User: What surface of HutX, a bacterial heme utilization carrier protein, does this minibinder cover?

The target is MSDLQQKIKEQIQKDDKYTVAKLAQALNVKEIDILLNLPNEVATHANGDKFDEIIGELETWGEVLIVKNTPSFILEIRSKIGKGSYMRGYYNFSHEAPLSGHLKASDIDKIVFLSAKVVMGMISHSVMFLDKDGNDIFKVYVARDKNREFIPEQLEKFQALKKSFEK

The starting binder is SLRALIAAEGGLTPSQQGTILRYIELWVPDSASDEELRKIIKEMKEEVEFAEKSGSLQARADFPALGLNLNEEPN

Computed backbone of the complex, before any changes:
Amino acid sequence: MSDLQQKIKEQIQKDDKYTVAKLAQALNVKEIDILLNLPNEVATHANGDKFDEIIGELETWGEVLIVKNTPSFILEIRSKIGKGSYMRGYYNFSHEAPLSGHLKASDIDKIVFLSAKVVMGMISHSVMFLDKDGNDIFKVYVARDKNREFIPEQLEKFQALKKSFEK
Amino acid sequence: SLRALIAAEGGLTPSQQGTILRYIELWVPDSASDEELRKIIKEMKEEVEFAEKSGSLQARADFPALGLNLNEEPN
């Protein structure tokens, strides 16, 4: 177990309401360093060359919550991920879904499957697509229904995919 | 009222008050006592302050996962 992995475990034991951001601040490291060193129960990860496999699985999840945030803009889209295609070096999202556009998939360095505590200790489940600097390209959250419960089939698929990348 | 309990905490911007109100509307049972609500409001104040002061875009992005945003104004 690395020194950072041990420090993360110790910090989680001290603070029942940990988040990735709070851990990074407490340990004075980048959020990507936390994400890649969390226990398997909290996070697993793949290299970006697994993008085609992973995005293909997400096509089967139905409507998800897609989030992209910048300092001035937090974009939230409820959309399925339709079947995409490659053209001119870009992955092109389906025009048949609200999430459309062009992604330079070769910029994806890490893909993180995160089941972590967020605001008020609530759990979220997300797939994070990160560049080589550890910055968020975009995130896909397991959706909640009108009663704010995780959609069961989607959560099951997320957990299976996350588990398949355990260290 | 719930808005009055939130305002009584003090040190909250209108946006922060809106976020806390939304959290309580979505996630806290209607049966919660005023004592329970004051505790929740204090904890949420800490959450929104952390998200805003830390500079972490990840901390801010965690709010949409719960149906919240940090720029919500109270009614």

Expert: It covers a mixed surface of helices, strands and loops. The target's V118, V119, M120 and M122 form a nonpolar patch, with charged residues such as K17, K22, E31, E76, K139, R144 and R148 elsewhere in the site. The binder meets it mainly with helices 2, 3 and 4. All structures and effects on binding here are computed, not measured. Each mutant is compared with the parent, the best design so far.

User: What does F50Q+Q58L do to the binder?

Expert: It comes out behind in the prediction. In helix 3, F50 lies against the target's A21, K22 and Q25, whereas glutamine reaches only K22. In helix 4, leucine at 58 touches the target's V20, E31 and M128 but cannot keep Q58's hydrogen bond to K139. Either loss could outweigh a new hydrogen bond from binder D62 to target Y141.

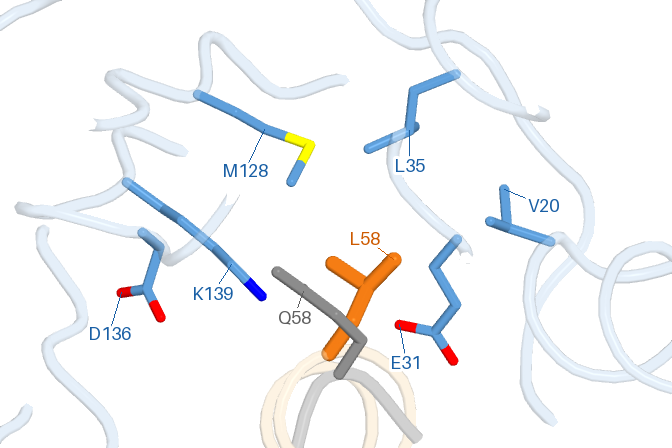
Q58L near the target's V20, E31, M128 and K139, with the old side chain gray, the new one orange and target residues blue. Dashes in these pictures mark polar contacts in a single prediction; a bond that most other predictions lack is treated as absent in the text.

User: And S54P+S56Y, at the end of helix 3 and in the following loop?

Expert: The prediction is essentially unchanged. S54 only grazes the target's Q25, and proline has no stable contact. Tyrosine at 56 trades serine's hydrogen bond to the target's E31 for packing against A21 and Q25. Binder D62 gains polar contacts and L57 loses some packing, so the changes may cancel. The parent stays.

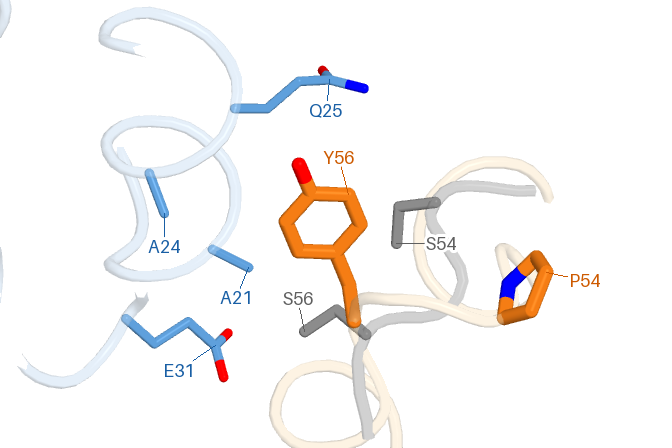
S54P+S56Y beside the target's A21, Q25 and E31.

User: What about A61L in helix 4?

Expert: It comes out level. Leucine keeps alanine's contact with the target's N69, reaches D136 and makes a backbone hydrogen bond to Y141. However, binder L57 lets go of the target's T70 and P71. The larger side chain seems to fit without a net benefit, and it is not kept.

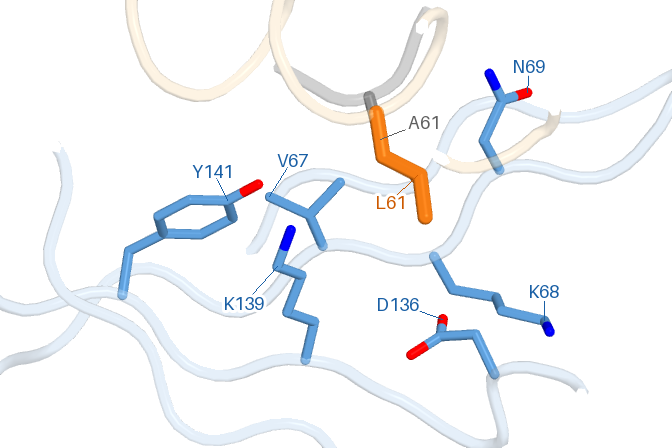
A61L among the target's N69, D136 and Y141.

User: How does E47H in helix 3 fare?

Expert: This substitution is expected to hurt. Histidine preserves the packing on the target's V119 and M120 and the hydrogen bond to M120's backbone, but the salt bridge to K22 disappears. A mostly neutral ring is probably a poor replacement for a carboxylate beside that lysine.

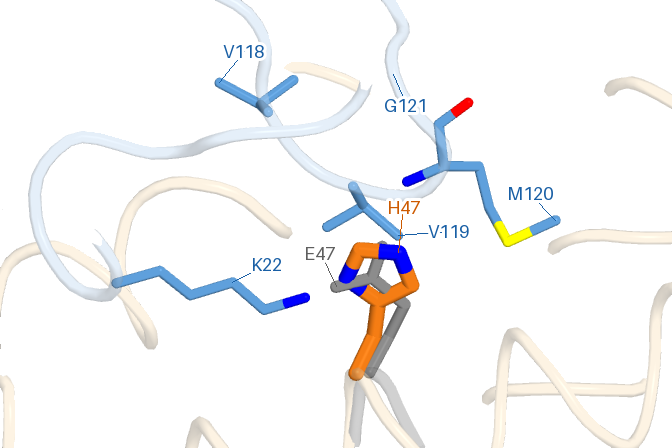
E47H with the target's K22, V119 and M120.

User: What happens with W27D+F63I?

Expert: It falls far behind, and the prediction cannot place the binder reliably. In the parent, W27 of helix 2 lies against the target's M122, R144 and R148, while F63 of helix 4 rests on V119. Aspartate might seem suited to arginines, but it lacks tryptophan's broad face. Both rings go at once, so the blame cannot be divided.

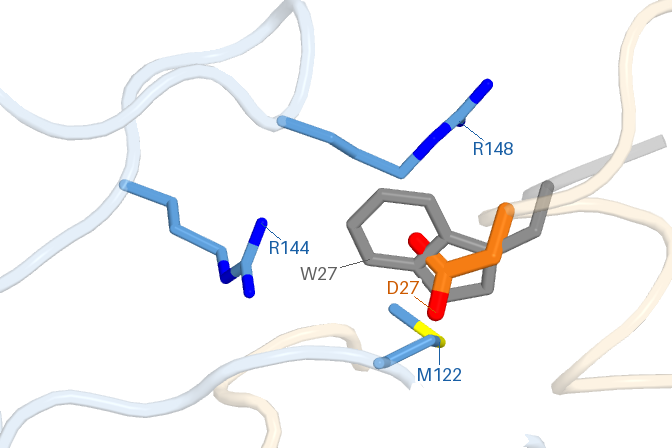
W27D by the target's M122, R144 and R148.

User: And A59M in helix 4?

Expert: It is expected neither to help nor to hurt. Methionine turns a glancing contact with the target's A21 into real packing, and binder D62 picks up polar contacts with the target's K139 and Y141. Extra contacts evidently need not improve the prediction, and the parent stands.

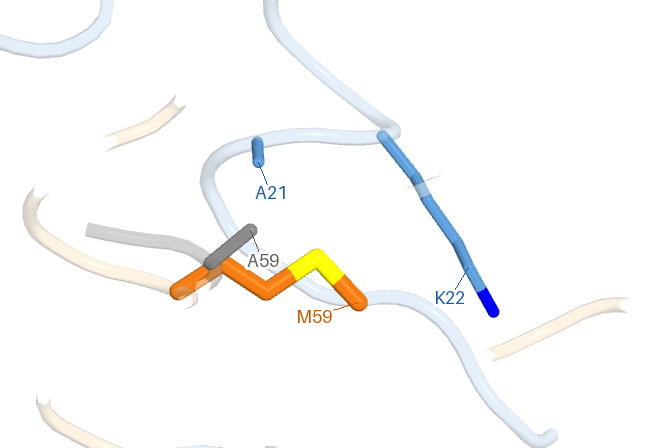
A59M next to the target's A21 and K22.

User: What does E25Q+L26D do in helix 2?

Expert: The pair comes out ahead in the prediction and becomes the parent. Binder position 25 has no lasting target contact with either side chain. Aspartate at 26, like leucine, lies against the target's R148 and hydrogen bonds to it through the backbone. Moving a negative charge next to that arginine may be favorable, but no salt bridge appears. The contacts do not explain the gain, and neither substitution can take sole credit.

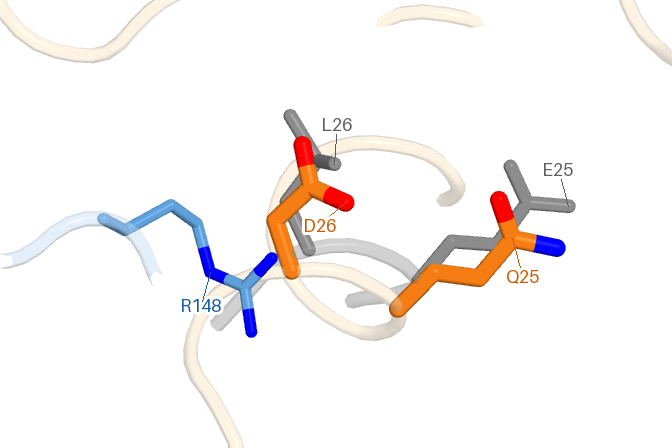
E25Q+L26D with the target's R148.

User: How about S56V+D62M?

Expert: It is expected to hurt a great deal. Valine in the loop touches the target's A21 and E31 but loses the hydrogen bond to E31, and methionine in helix 4 contacts V119 where aspartate contacted V118. Binder L57 also loses its hold on the target's N69 and T70. Binder D26 swaps its backbone bond to R148 for a salt bridge, without rescuing the mutant. The earlier S56Y mutant tolerates losing the E31 bond, which casts suspicion on D62M, though valine may bring its own problems.

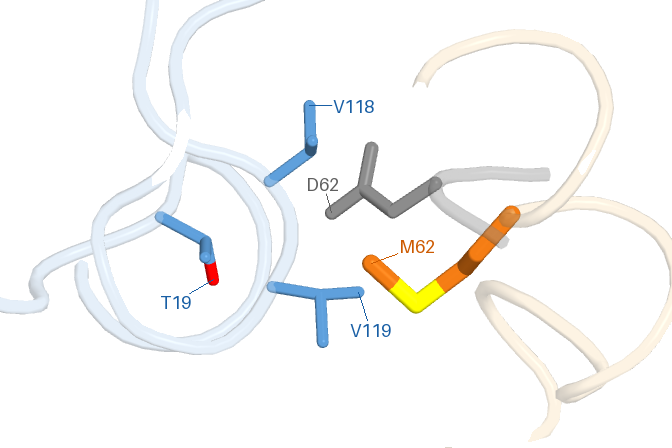
D62M near the target's T19, V118 and V119.

User: What about A61V+L66F, both in helix 4?

Expert: This mutant lands far behind the parent in the prediction, and the binder shifts position. L66 sits on the target's V118, V119 and M122, whereas phenylalanine leaves that patch and only brushes R78, R144 and D145. Valine at 61 touches the target's Y141 but loses alanine's backbone bond to it and the contact with N69. The ring may be too bulky, although this pair alone cannot show that.

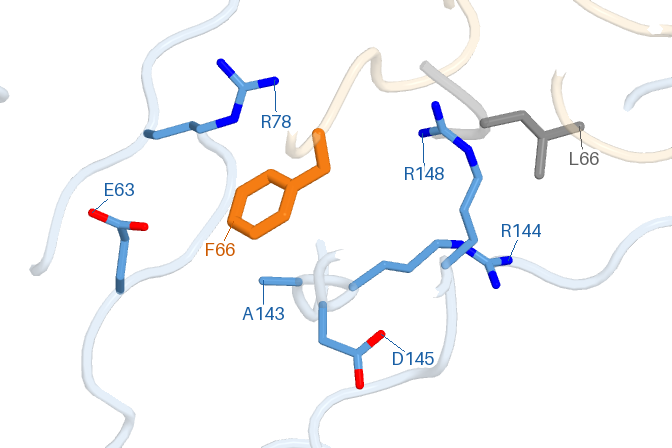
L66F with the old binder overlaid on the new pose, near the target's R78, R144 and D145.

User: And R60I in the same helix?

Expert: There is no real change in the prediction. Arginine skims the target's N69, P71 and I74. Isoleucine settles against I74, a reasonable nonpolar match, but binder A61 loses contact with N69. The parent is retained.

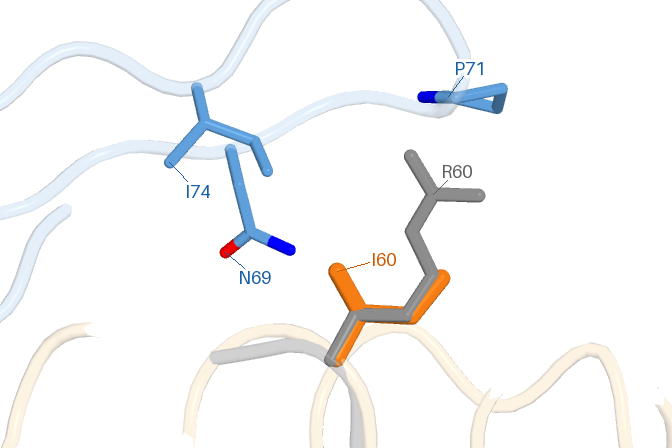
R60I beside the target's N69, P71 and I74.

User: What does Q58D+L66P do?

Expert: It comes out far behind, with no dependable predicted arrangement. In the parent, Q58 hydrogen bonds to the target's K139 and L66 covers the nonpolar patch. Aspartate is shorter than glutamine and would bring a negative charge near the target's E31, while proline removes leucine's reach and may distort helix 4. Either could be responsible.

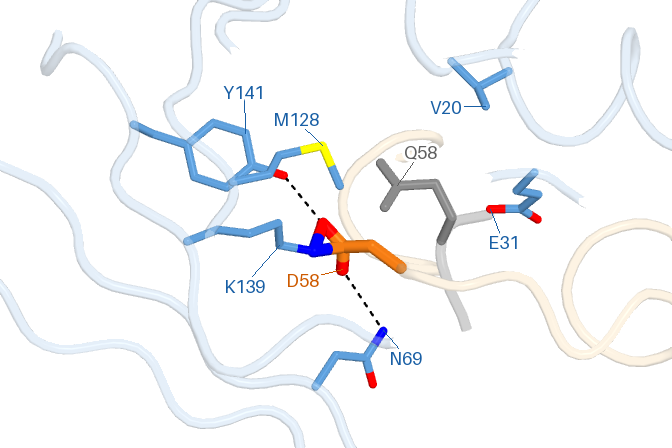
Q58D among the target's V20, E31 and K139.

User: How does F63M fare?

Expert: A large loss is predicted. Methionine still touches the target's V119, just as phenylalanine does, so the contacts do not account for it. Perhaps the rigid ring fits better or supports the binder's own fold. This also suggests that F63I could contribute to the earlier W27D+F63I result.

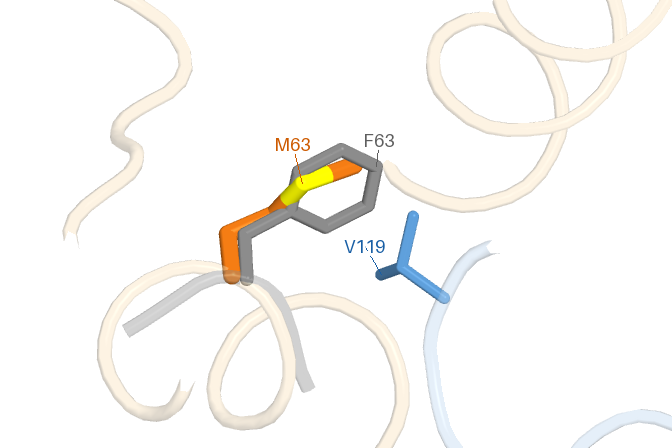
F63M against the target's V119.

User: And E47P+R60N?

Expert: Together they are expected to hurt badly, and the complex has no well-defined predicted pose. Proline cannot supply E47's salt bridge to the target's K22 or its side-chain bond to M120's backbone, and it may kink helix 3. R60 makes only light contacts and tolerates isoleucine, so E47P is the likelier cause, though R60N is not tested alone.

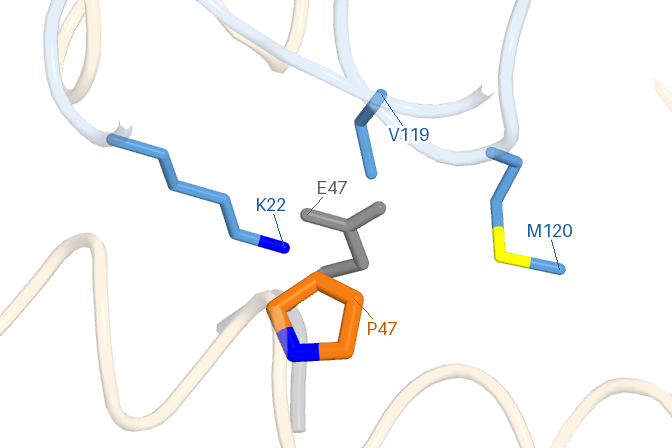
E47P by the target's K22, V119 and M120.

User: What about P64S in helix 4?

Expert: It is expected to help, and this mutant becomes the parent. Proline merely rests against the target's E76, while serine hydrogen bonds to it. A small hydroxyl group suits that carboxylate, and removing proline may also ease strain in the helix. These gains apparently outweigh the lost contact between binder A61 and target N69.

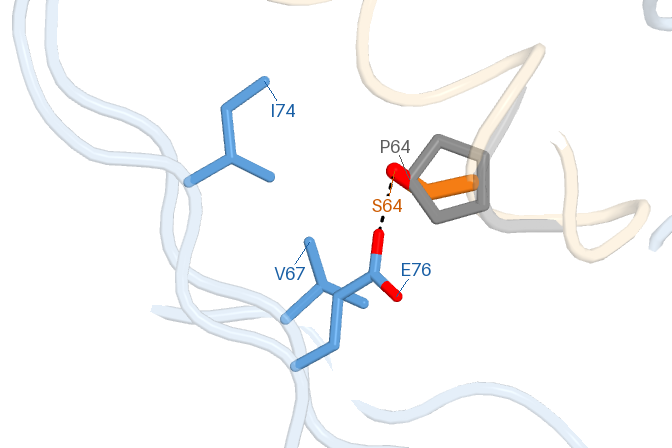
P64S with the target's V67, I74 and E76.

User: What does L66F do by itself?

Expert: It comes out far behind in the prediction. Phenylalanine keeps the target's V118 and M122 and reaches R144, but it loses V119, as does binder E47. The ring probably fits the patch less well than leucine, and it could be enough to explain the A61V+L66F result.

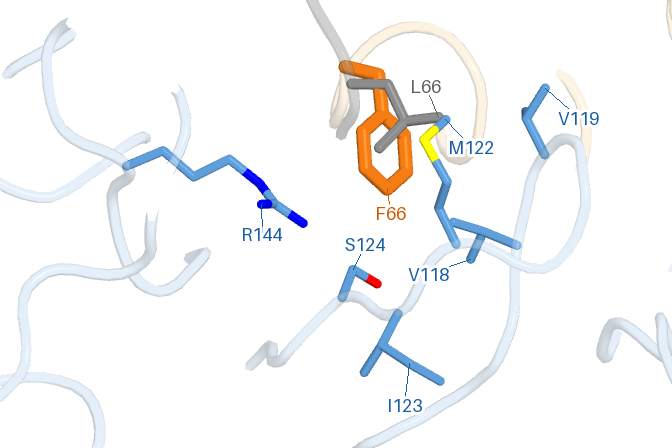
L66F among the target's V118, V119, M122 and R144.

User: Which design is best overall?

Expert: The one carrying E25Q+L26D+P64S. It comes out far ahead of the start, with a confidently predicted interface.

Its sequence is SLRALIAAEGGLTPSQQGTILRYIQDWVPDSASDEELRKIIKEMKEEVEFAEKSGSLQARADFSALGLNLNEEPN

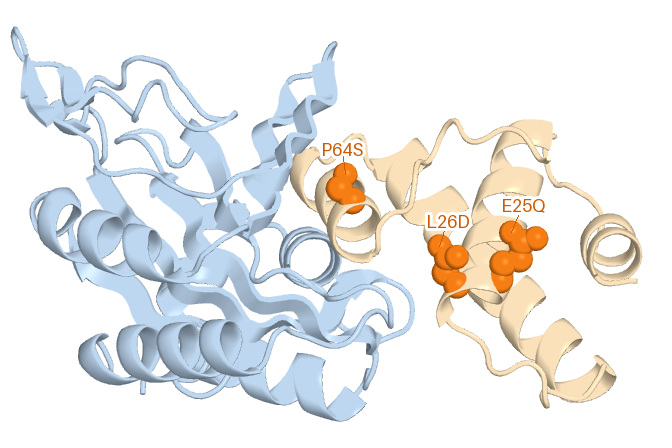
The final complex, with the target pale blue, the binder pale orange and the side chains that differ from the start as orange spheres.

User: So what does this target want from a binder?

Expert: The predictions favor well-fitted nonpolar side chains over the target's V118, V119, M120 and M122. Single substitutions support leucine at binder position 66 and phenylalanine at 63. Binder Y23 and M44 also cover this patch but are untested. W27, against the target's M122 and arginines, and F50, against A21, K22 and Q25, look worth keeping as aromatics, though each is changed only in a pair.

Around that core, the predictions favor matched polar partners: glutamate at binder 47 for the target's K22, and serine at 64 for E76. With less certainty, they favor aspartate at 26 beside the target's R148, together with glutamine at 25, and keeping binder Q58 and D62. Larger or more nonpolar side chains at binder 59, 60 and 61 can be tolerated but bring no predicted gain. The things to avoid are losing the charge at 47, replacing the ring at 63, putting a ring at 66 and, probably, placing proline within the contacting stretches of helix.